The target is the predicted RNA-binding protein containing a PIN domain, from Methanopyri.

Target sequence: MTIRVVLDANFLMIPHQEGVDVFSELDRLLGSYRPIVPRQVLEELERVKRAATGRDKIAARVALSLVDAKGIEVVDVKGRDGDEAILNLARRWDRVYVGTRDKELKKRLWKLGVPVITLRQRTHLVIERG

Starting minibinder sequence: MKKYEKLAKEAREFVKKKKGKITAGDIYKLVRAVAEEIDPDDDDDIQFIIKLYSELFKIVEENQ

Here is the predicted structure of the unmutated complex.
């Protein structure tokens, strides 16, 4: 069974913000996996692209380009924002991981028994289980 | 020539020489170093950085 990895906006911004190729790290950690982005995360990245300055604007534009270039599956799901969309996808599937830097979202995912992939020491990804 | 333009030229030359040995992580690090020299409030400078990413990834992709 292929593992699904749902990606948060702040996770997709890591390549420019930290200089880390998160996709090579996901390959290392998981081998075969299906990257997935809920539409609300794309909408968040678009807002950051328009409203932010400097580094965050660049990081958001790079993140959007990565979703397109790697053919990442975009899914429609109920949720008022990216966090709720991610939680709803995590409830939907049995074999799911979530990539995020958000500590509060991590705690909510752990309560659902969902492992979280996050950046450690600004250098590499780790899997954290509650 | 602005400092970030000189750095970008050096980055392009480096990637052209090493093409198949350049990882995506290398590109992020090279462009982030150039991005530290731009004016982060200047939209033309930001566009320069985005264009540099596109150029460097294209060089690597053409040699894979």
């Amino acid at each position: 069974m292929t593992i699904r990895v749902v990606l948060d906006a702040n996770f997709l911004m890591i390549p420019h913000q930290e200089g880390v190729d998160v996709f090579s790290e996901l390959d290392r950690l998981l081998g075969s996996y299906r990257p997935i982005v809920p539409r609300q995360v794309l909408e968040e990245l678009e807002r950051v692209k328009r409203a932010a300055t400097g580094r965050d604007k660049i990081a958001a534009r790079v993140a959007l380009s990565l979703v397109d270039a790697k053919g990442i599956e975009v899914v429609d799901v109920k949720g008022r924002d990216g966090d709720e969309a991610i939680l709803n996808l995590a409830r939907r599937w049995d074999r799911v991981y979530v990539g995020t830097r958000d500590k509060e979202l991590k705690k909510r995912l752990w309560k659902l028994g969902v492992p979280v992939i996050t950046l450690r020491q600004r250098t590499h990804l780790v899997i954290e289980r509650g | 020539m602005k400092k970030y333009e000189k750095l970008a030229k050096e980055a392009r030359e480096f990637v052209k020489k090493k093409k198949g040995k350049i990882t995506a992580g290398d590109i992020y690090k090279l462009v982030r170093a150039v991005a530290e020299e731009i004016d982060p409030d200047d939209d033309d400078d930001i566009q320069f950085i985005i264009k540099l990413y596109s150029e460097l990834f294209k060089i690597v992709e053409e040699n894979q």

All structures and binding changes described here are computational predictions, and none has been confirmed by measurement.

## Mutant 1: Y28A

According to the structural model, Y28A greatly decreases binding relative to the starting design, which is the reference until a mutant improves on it. Tyr28, in binder helix 2, lies against target Pro15, Gly19 and Asp21. Ala28 touches target Glu18 instead, the binder shifts, and its Arg32 loses a hydrogen bond to the backbone of target His16. The ring probably provides a broad surface that holds the helix in place, which a methyl group cannot do.

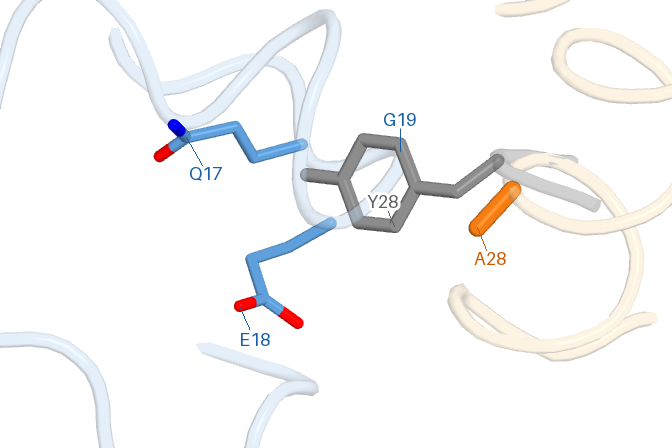
Y28A near target Gln17, Glu18 and Gly19, with the old binder laid onto the new pose (old side chain gray, new side chain orange, target residues blue). Only one of the repeated predictions is pictured each time, with dashes for its possible hydrogen bonds; some don't hold up in repeat predictions, and the text doesn't count them.

## Mutant 2: K29R

Per the model, K29R probably does not alter affinity for the target. Lys29, in binder helix 2, only grazes Gly19 in a target loop, whereas Arg29 donates a hydrogen bond to its backbone. The bond brings no evident gain, perhaps because it merely replaces one to water. The reference keeps Lys29.

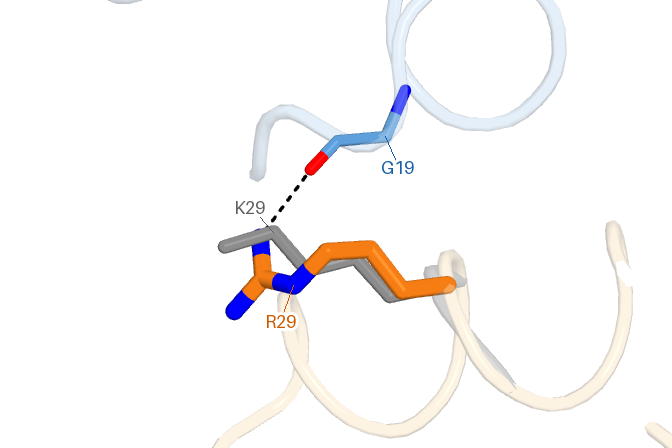
K29R beside target Gly19.

## Mutant 3: R32A

If R32A is introduced into the binder, binding is predicted to weaken. Arg32, in binder helix 2, forms hydrogen bonds to the backbone of target His16 and Gln17 and rests against His16, Glu18 and Gly19, where a target helix ends. Ala32 retains only a faint contact with His16, and binder Gln47 loses its hydrogen bond to target Arg61. Backbone carbonyls at the end of a helix often lack partners, which may be why the multiple donors of arginine suit this site.

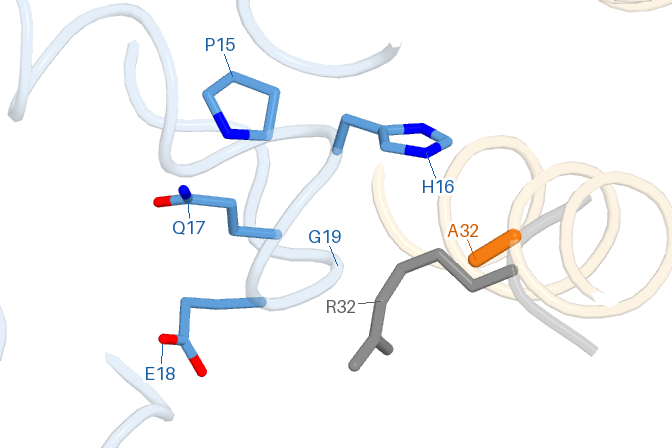
R32A beside target residues Pro15 through Gly19.

## Mutant 4: D43A

What D43A does, in the model, is leave binding as it was. Asp43, in binder helix 3, has only a marginal contact with target Lys57, and Ala43 has no consistent contact with the target. Although aspartate and lysine carry opposite charges, this loose pairing appears to contribute little. The replacement is not carried forward.

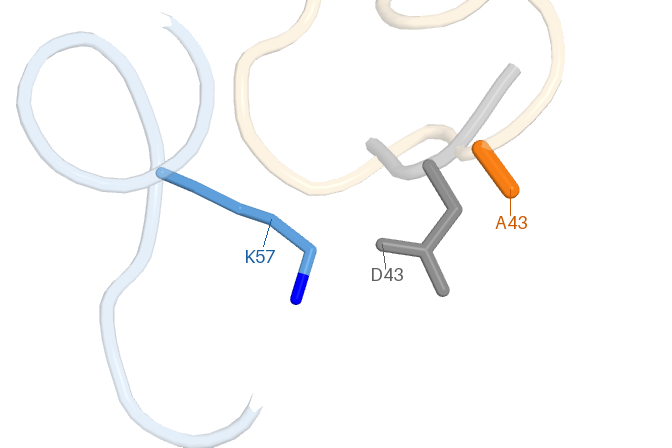
D43A near target Lys57.

## Mutant 5: R32F

Carrying R32F, the binder is predicted to bind far worse than the reference. The model cannot place this mutant reliably on the target, so its contacts are unknown. A phenyl ring cannot donate the hydrogen bonds that binder Arg32 makes to the backbone of target His16 and Gln17, and its rigid bulk may also fit poorly there.

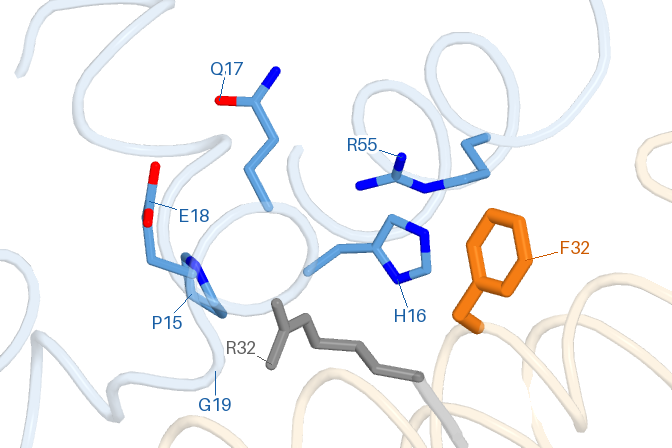
R32F with target Pro15 through Gly19 and Arg55.

## Mutant 6: R32K

According to the structural model, R32K sharply decreases binding to the target. Binder Lys32 keeps the positive charge but makes no stable contact, giving up the hold of arginine on target His16 through Gly19. This suggests that the site depends on the flat guanidinium group and its arrangement of donors, beyond charge alone. The contacts do not explain why lysine fares worse than alanine.

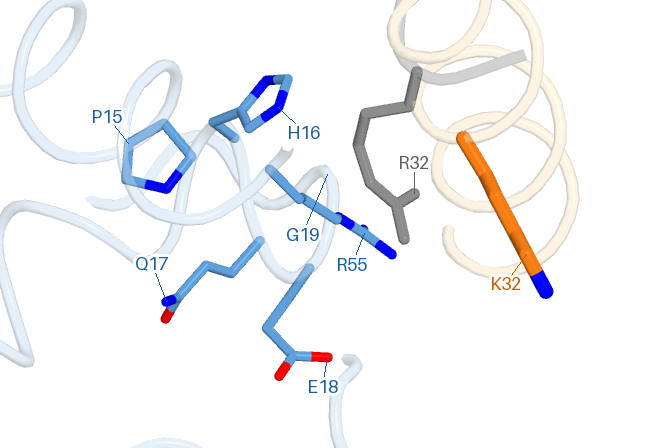
R32K with target Pro15 through Gly19 and Arg55.

## Mutant 7: Y53M

Per the model, Y53M probably lowers affinity by a wide margin. Tyr53, in binder helix 3, forms a hydrogen bond to target His16 and lies against both His16 and Val62. Met53 keeps only the Val62 contact. The hydrogen bonds from binder Arg32 to the target His16 backbone and from binder Gln47 to target Arg61 also disappear. A flexible nonpolar side chain seems to satisfy only the hydrophobic part of this site.

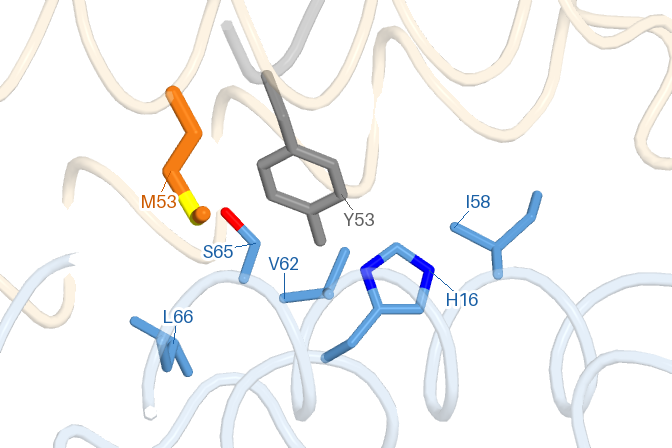
Y53M among target His16, Ile58, Val62, Ser65 and Leu66.

## Mutant 8: I49L

If I49L is introduced, binding to the target is expected to weaken. Ile49, in binder helix 3, sits against target Ile58, whereas Leu49 only brushes Ile58 and His16. Binder Ile46 also loses contact with target Lys57 and Ile58, although binder Ile38 and Pro40 now reach Ile58. Because leucine and isoleucine are isomers, the loss probably reflects side-chain shape.

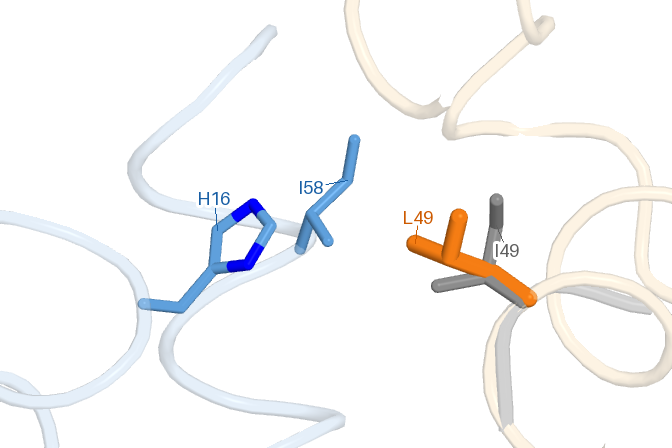
I49L near target His16 and Ile58, with the old binder laid onto the new pose.

## Mutant 9: I49F

The predicted effect of I49F is a large reduction in binding. No dependable bound arrangement emerges, so nothing can be said of the contacts of binder Phe49. Together with the leucine result, this suggests that the space beside target Ile58 fits isoleucine closely and does not readily accept a larger ring.

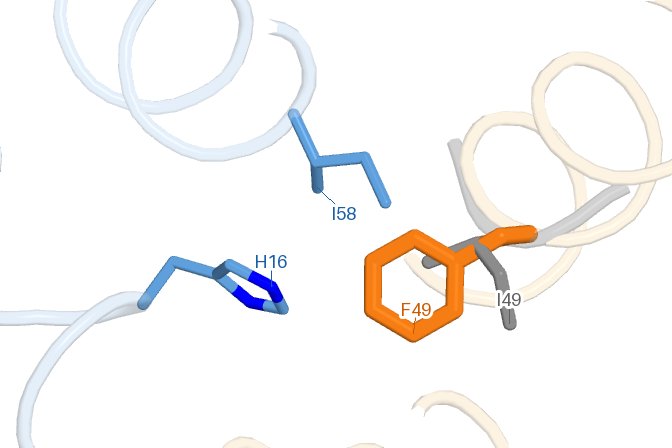
I49F near target His16 and Ile58, with the mutant laid onto the pose of the earlier design.

## Mutant 10: A24R

Carrying A24R, the binder is expected to bind worse than the reference. Ala24, in binder helix 2, touches Asp21 in the target loop. Arg24 keeps that contact and adds a salt bridge to Asp21, but it also brings its positive charge close to target Lys70. That repulsion, along with the cost of ordering a long side chain, may outweigh the salt bridge.

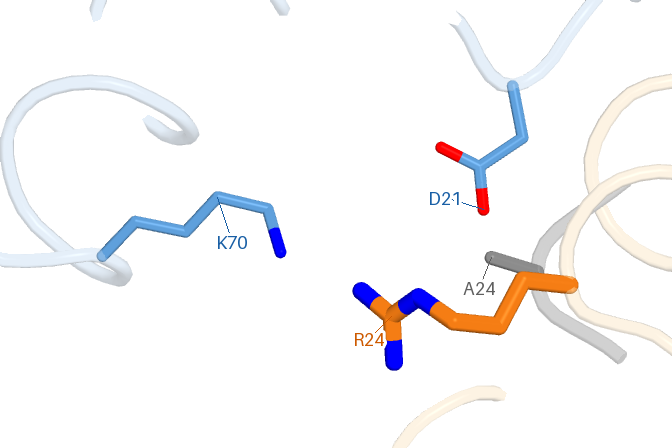
A24R with target Asp21 and Lys70.

## Mutant 11: K29V

According to the structural model, K29V strongly decreases binding. Binder Lys29 and Val29 both make only slight contact with target Gly19, so the contacts do not account for the result. One possibility is that valine, which branches next to the backbone, destabilizes helix 2, whereas lysine and arginine both suit a helix.

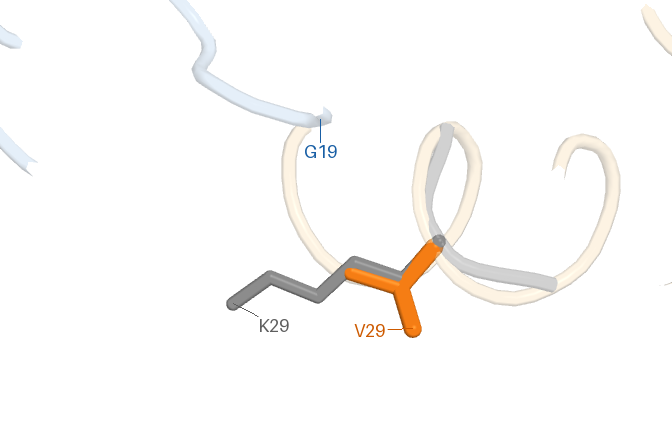
K29V beside target Gly19.

## Mutant 12: Y53F

Per the model, Y53F probably causes a large drop in affinity. Without the hydroxyl, binder Phe53 loses both the hydrogen bond and the packing with target His16, and lies against target Val62, Ser65 and Leu66. Binder Tyr28 and Phe57 also gain contact with Leu66, while binder Arg32 trades its bond to the target Gln17 backbone for one to that of Glu18. Both replacements of Tyr53 give up His16, suggesting that added nonpolar contact cannot make up for this interaction.

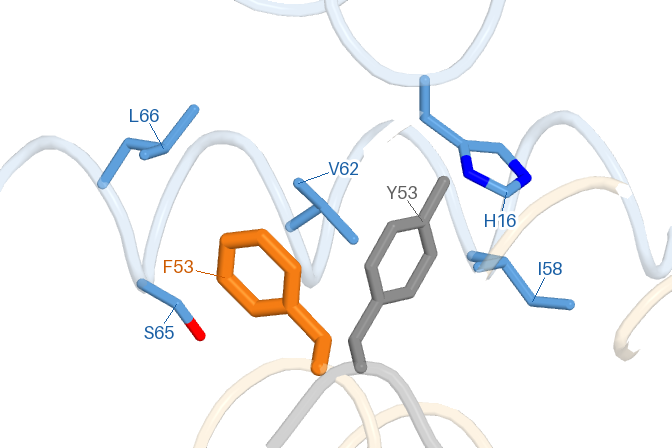
Y53F among target His16, Ile58, Val62, Ser65 and Leu66.

## Mutant 13: R32D

If R32D is introduced into the binder, binding is predicted to weaken greatly. Binder Asp32 loses the contacts of arginine with target His16 through Gly19 and forms a salt bridge with target Arg55, and the binder docks differently. A carboxylate cannot donate hydrogen bonds to backbone carbonyls, and the new charge pair appears to be a poor substitute.

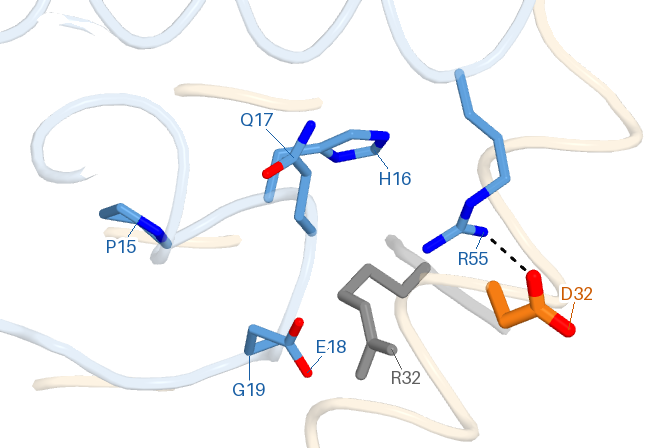
R32D with target Pro15 through Gly19 and Arg55.

## Mutant 14: A24N

What A24N does, in the model, is boost binding. Binder Asn24 keeps the contact that alanine makes with target Asp21 and adds a hydrogen bond to it. The short, neutral amide plausibly engages the aspartate without the repulsion that arginine meets at target Lys70.

Contacts elsewhere change too, so the gain may not come from this bond alone. Target Ile58 is now met by binder Ile38 in place of Ile46 and Ile49, and binder Ile50 reaches target Val62. Binder Pro40 rests against target Gly54 but loses its backbone hydrogen bond to it. A24N is carried forward, and this mutant becomes the reference.

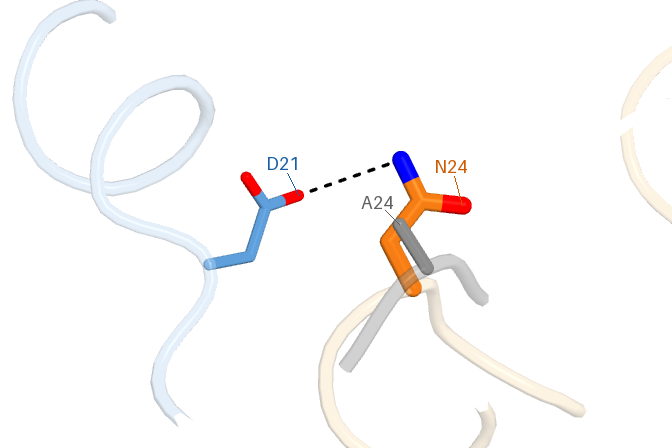
A24N beside target Asp21.

## Mutant 15: G25R

Carrying G25R, the binder is predicted to bind worse than the new reference. Gly25, in binder helix 2, lightly touches target Gly19 and Asp21, while Arg25 reaches out to form a hydrogen bond with the backbone of target Thr123. The contacts give no clear reason for the loss, though a long side chain may be costly to accommodate so near the target loop.

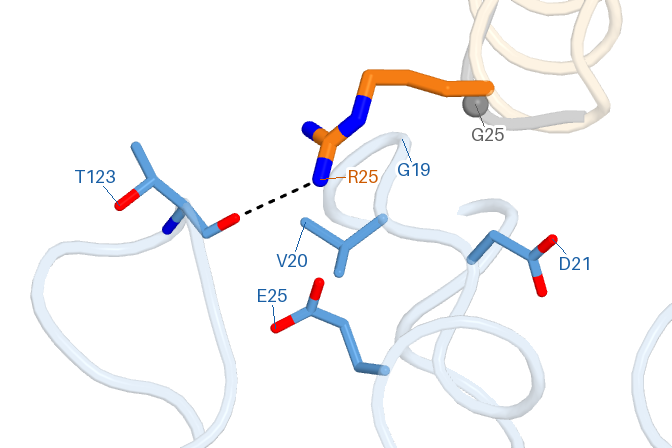
G25R with target Gly19, Val20, Asp21, Glu25 and Thr123.

## Mutant 16: Y28F

According to the structural model, Y28F leaves binding essentially unaffected. Binder Phe28 preserves the contacts with target Pro15, Gly19 and Asp21 and adds one with Leu66. Set against the large predicted loss with alanine, this implies that position 28 needs the ring but, unlike position 53, can do without the hydroxyl. The reference retains Tyr28.

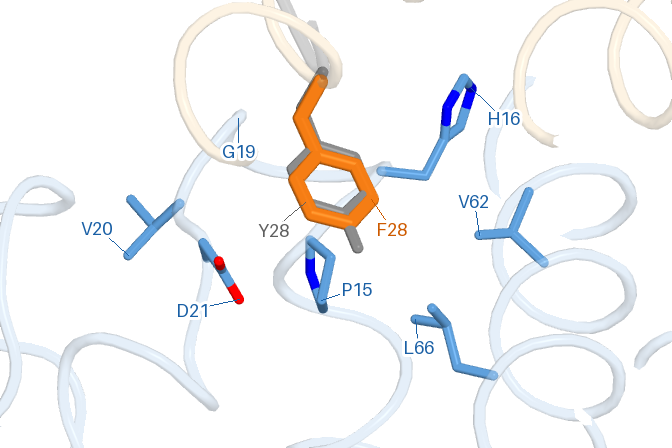
Y28F among target Pro15, His16, Gly19, Val20, Asp21, Val62 and Leu66.

## Mutant 17: R32K with Asn24 present

Per the model, R32K probably lowers affinity in this background too, though the drop is less severe than in the starting design. Binder Lys32 now lies against target Gln17 and Glu18 but lacks the hydrogen bonds of arginine to the His16 and Gln17 backbone. A new bond from binder Lys29 to the target Gly19 backbone does not make up the difference. Arginine remains favored despite sitting near the like charge of target Arg55, presumably because of the bonds it donates.

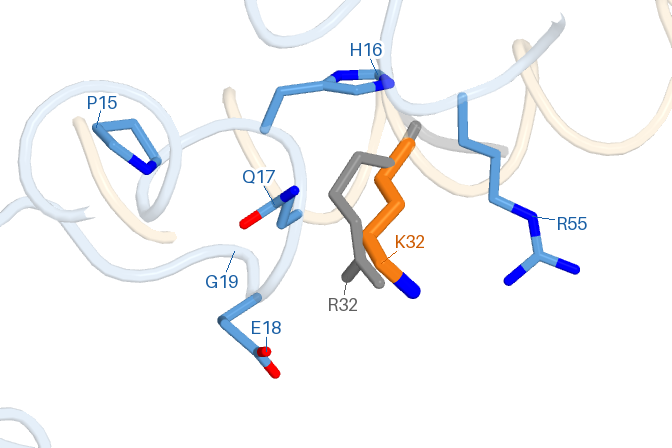
R32K in the Asn24 binder, with target Pro15 through Gly19 and Arg55.

## Mutant 18: I46T

If I46T is introduced, binding is expected to stay about the same. Ile46, in binder helix 3, lies against target Lys57 and Arg61. Thr46 gives up Lys57 but stays against Arg61 and forms a hydrogen bond to it, while binder Pro40 gains contact with target Ile58. The gains and the lost packing may roughly cancel. The reference keeps Ile46.

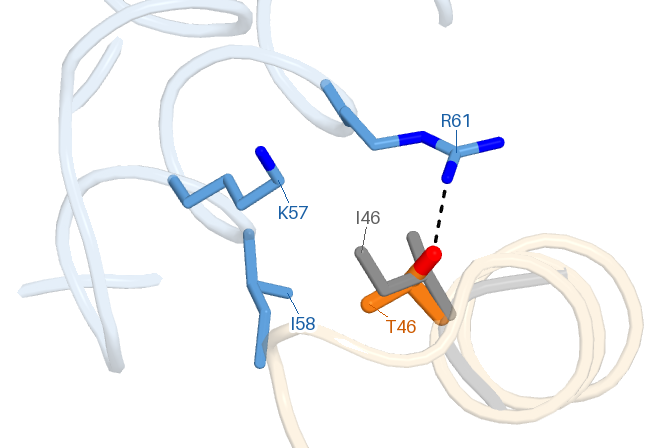
I46T with target Lys57, Ile58 and Arg61.

## Mutant 19: I50M

The predicted effect of I50M is to boost binding. Met50, in binder helix 3, rests on target Arg61 and Val62, just as Ile50 does. The difference appears nearby, where binder Ile46 and Ile49 regain contact with target Ile58 and binder Ile38 loses it. The unbranched, flexible methionine may let helix 3 settle more closely against the target helix. The replacement is carried forward.

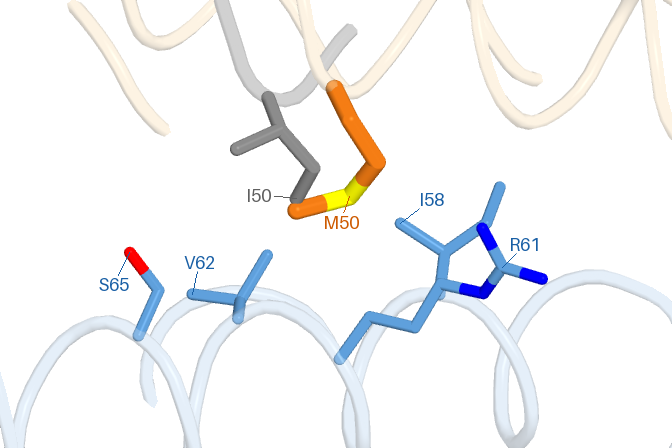
I50M with target Ile58, Arg61, Val62 and Ser65.

## Final design and target preferences

The best design overall combines A24N and I50M. It is predicted to bind better than the starting design, and its interface is modelled with confidence.

Final sequence: MKKYEKLAKEAREFVKKKKGKITNGDIYKLVRAVAEEIDPDDDDDIQFIMKLYSELFKIVEENQ

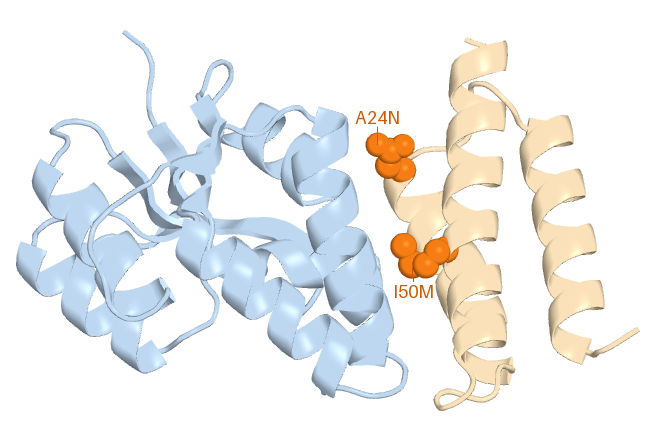
The final complex, with the target in pale blue, the binder in pale orange and the side chains changed by A24N and I50M as orange spheres.

The predictions favor a binder that engages two parts of the target. The first runs from Pro15 to Asp21, where a helix gives way to a loop, and is held mainly by binder positions 28, 32 and 53. Position 28 calls for an aromatic ring, either tyrosine or phenylalanine. Position 32 calls for arginine, which bonds to the target backbone and outperforms alanine, lysine, phenylalanine and aspartate. Position 53 calls for tyrosine, with its hydroxyl directed at target His16. At position 24, the neutral donor asparagine is the preferred partner for target Asp21.

The second part is the target helix bearing Ile58, Arg61 and Val62, where the predictions favor nonpolar side chains of a particular shape: isoleucine at binder position 49 and methionine at 50. Position 46 is more tolerant and accepts threonine, just as 43 accepts alanine and, in helix 2, 29 accepts arginine. The final model also pairs binder Glu36, Pro40 and Gln47 with target Arg55, Gly54 and Arg61, respectively, but none of these binder positions is tested by replacement.

The predictions disfavor removing the ring at binder position 28, replacing Arg32 or Tyr53, and placing arginine at 24 or 25, valine at 29, or leucine or phenylalanine at 49. An added hydrogen bond or salt bridge does not by itself improve predicted binding, and replacements as conservative as R32K and Y53F can be among the most costly.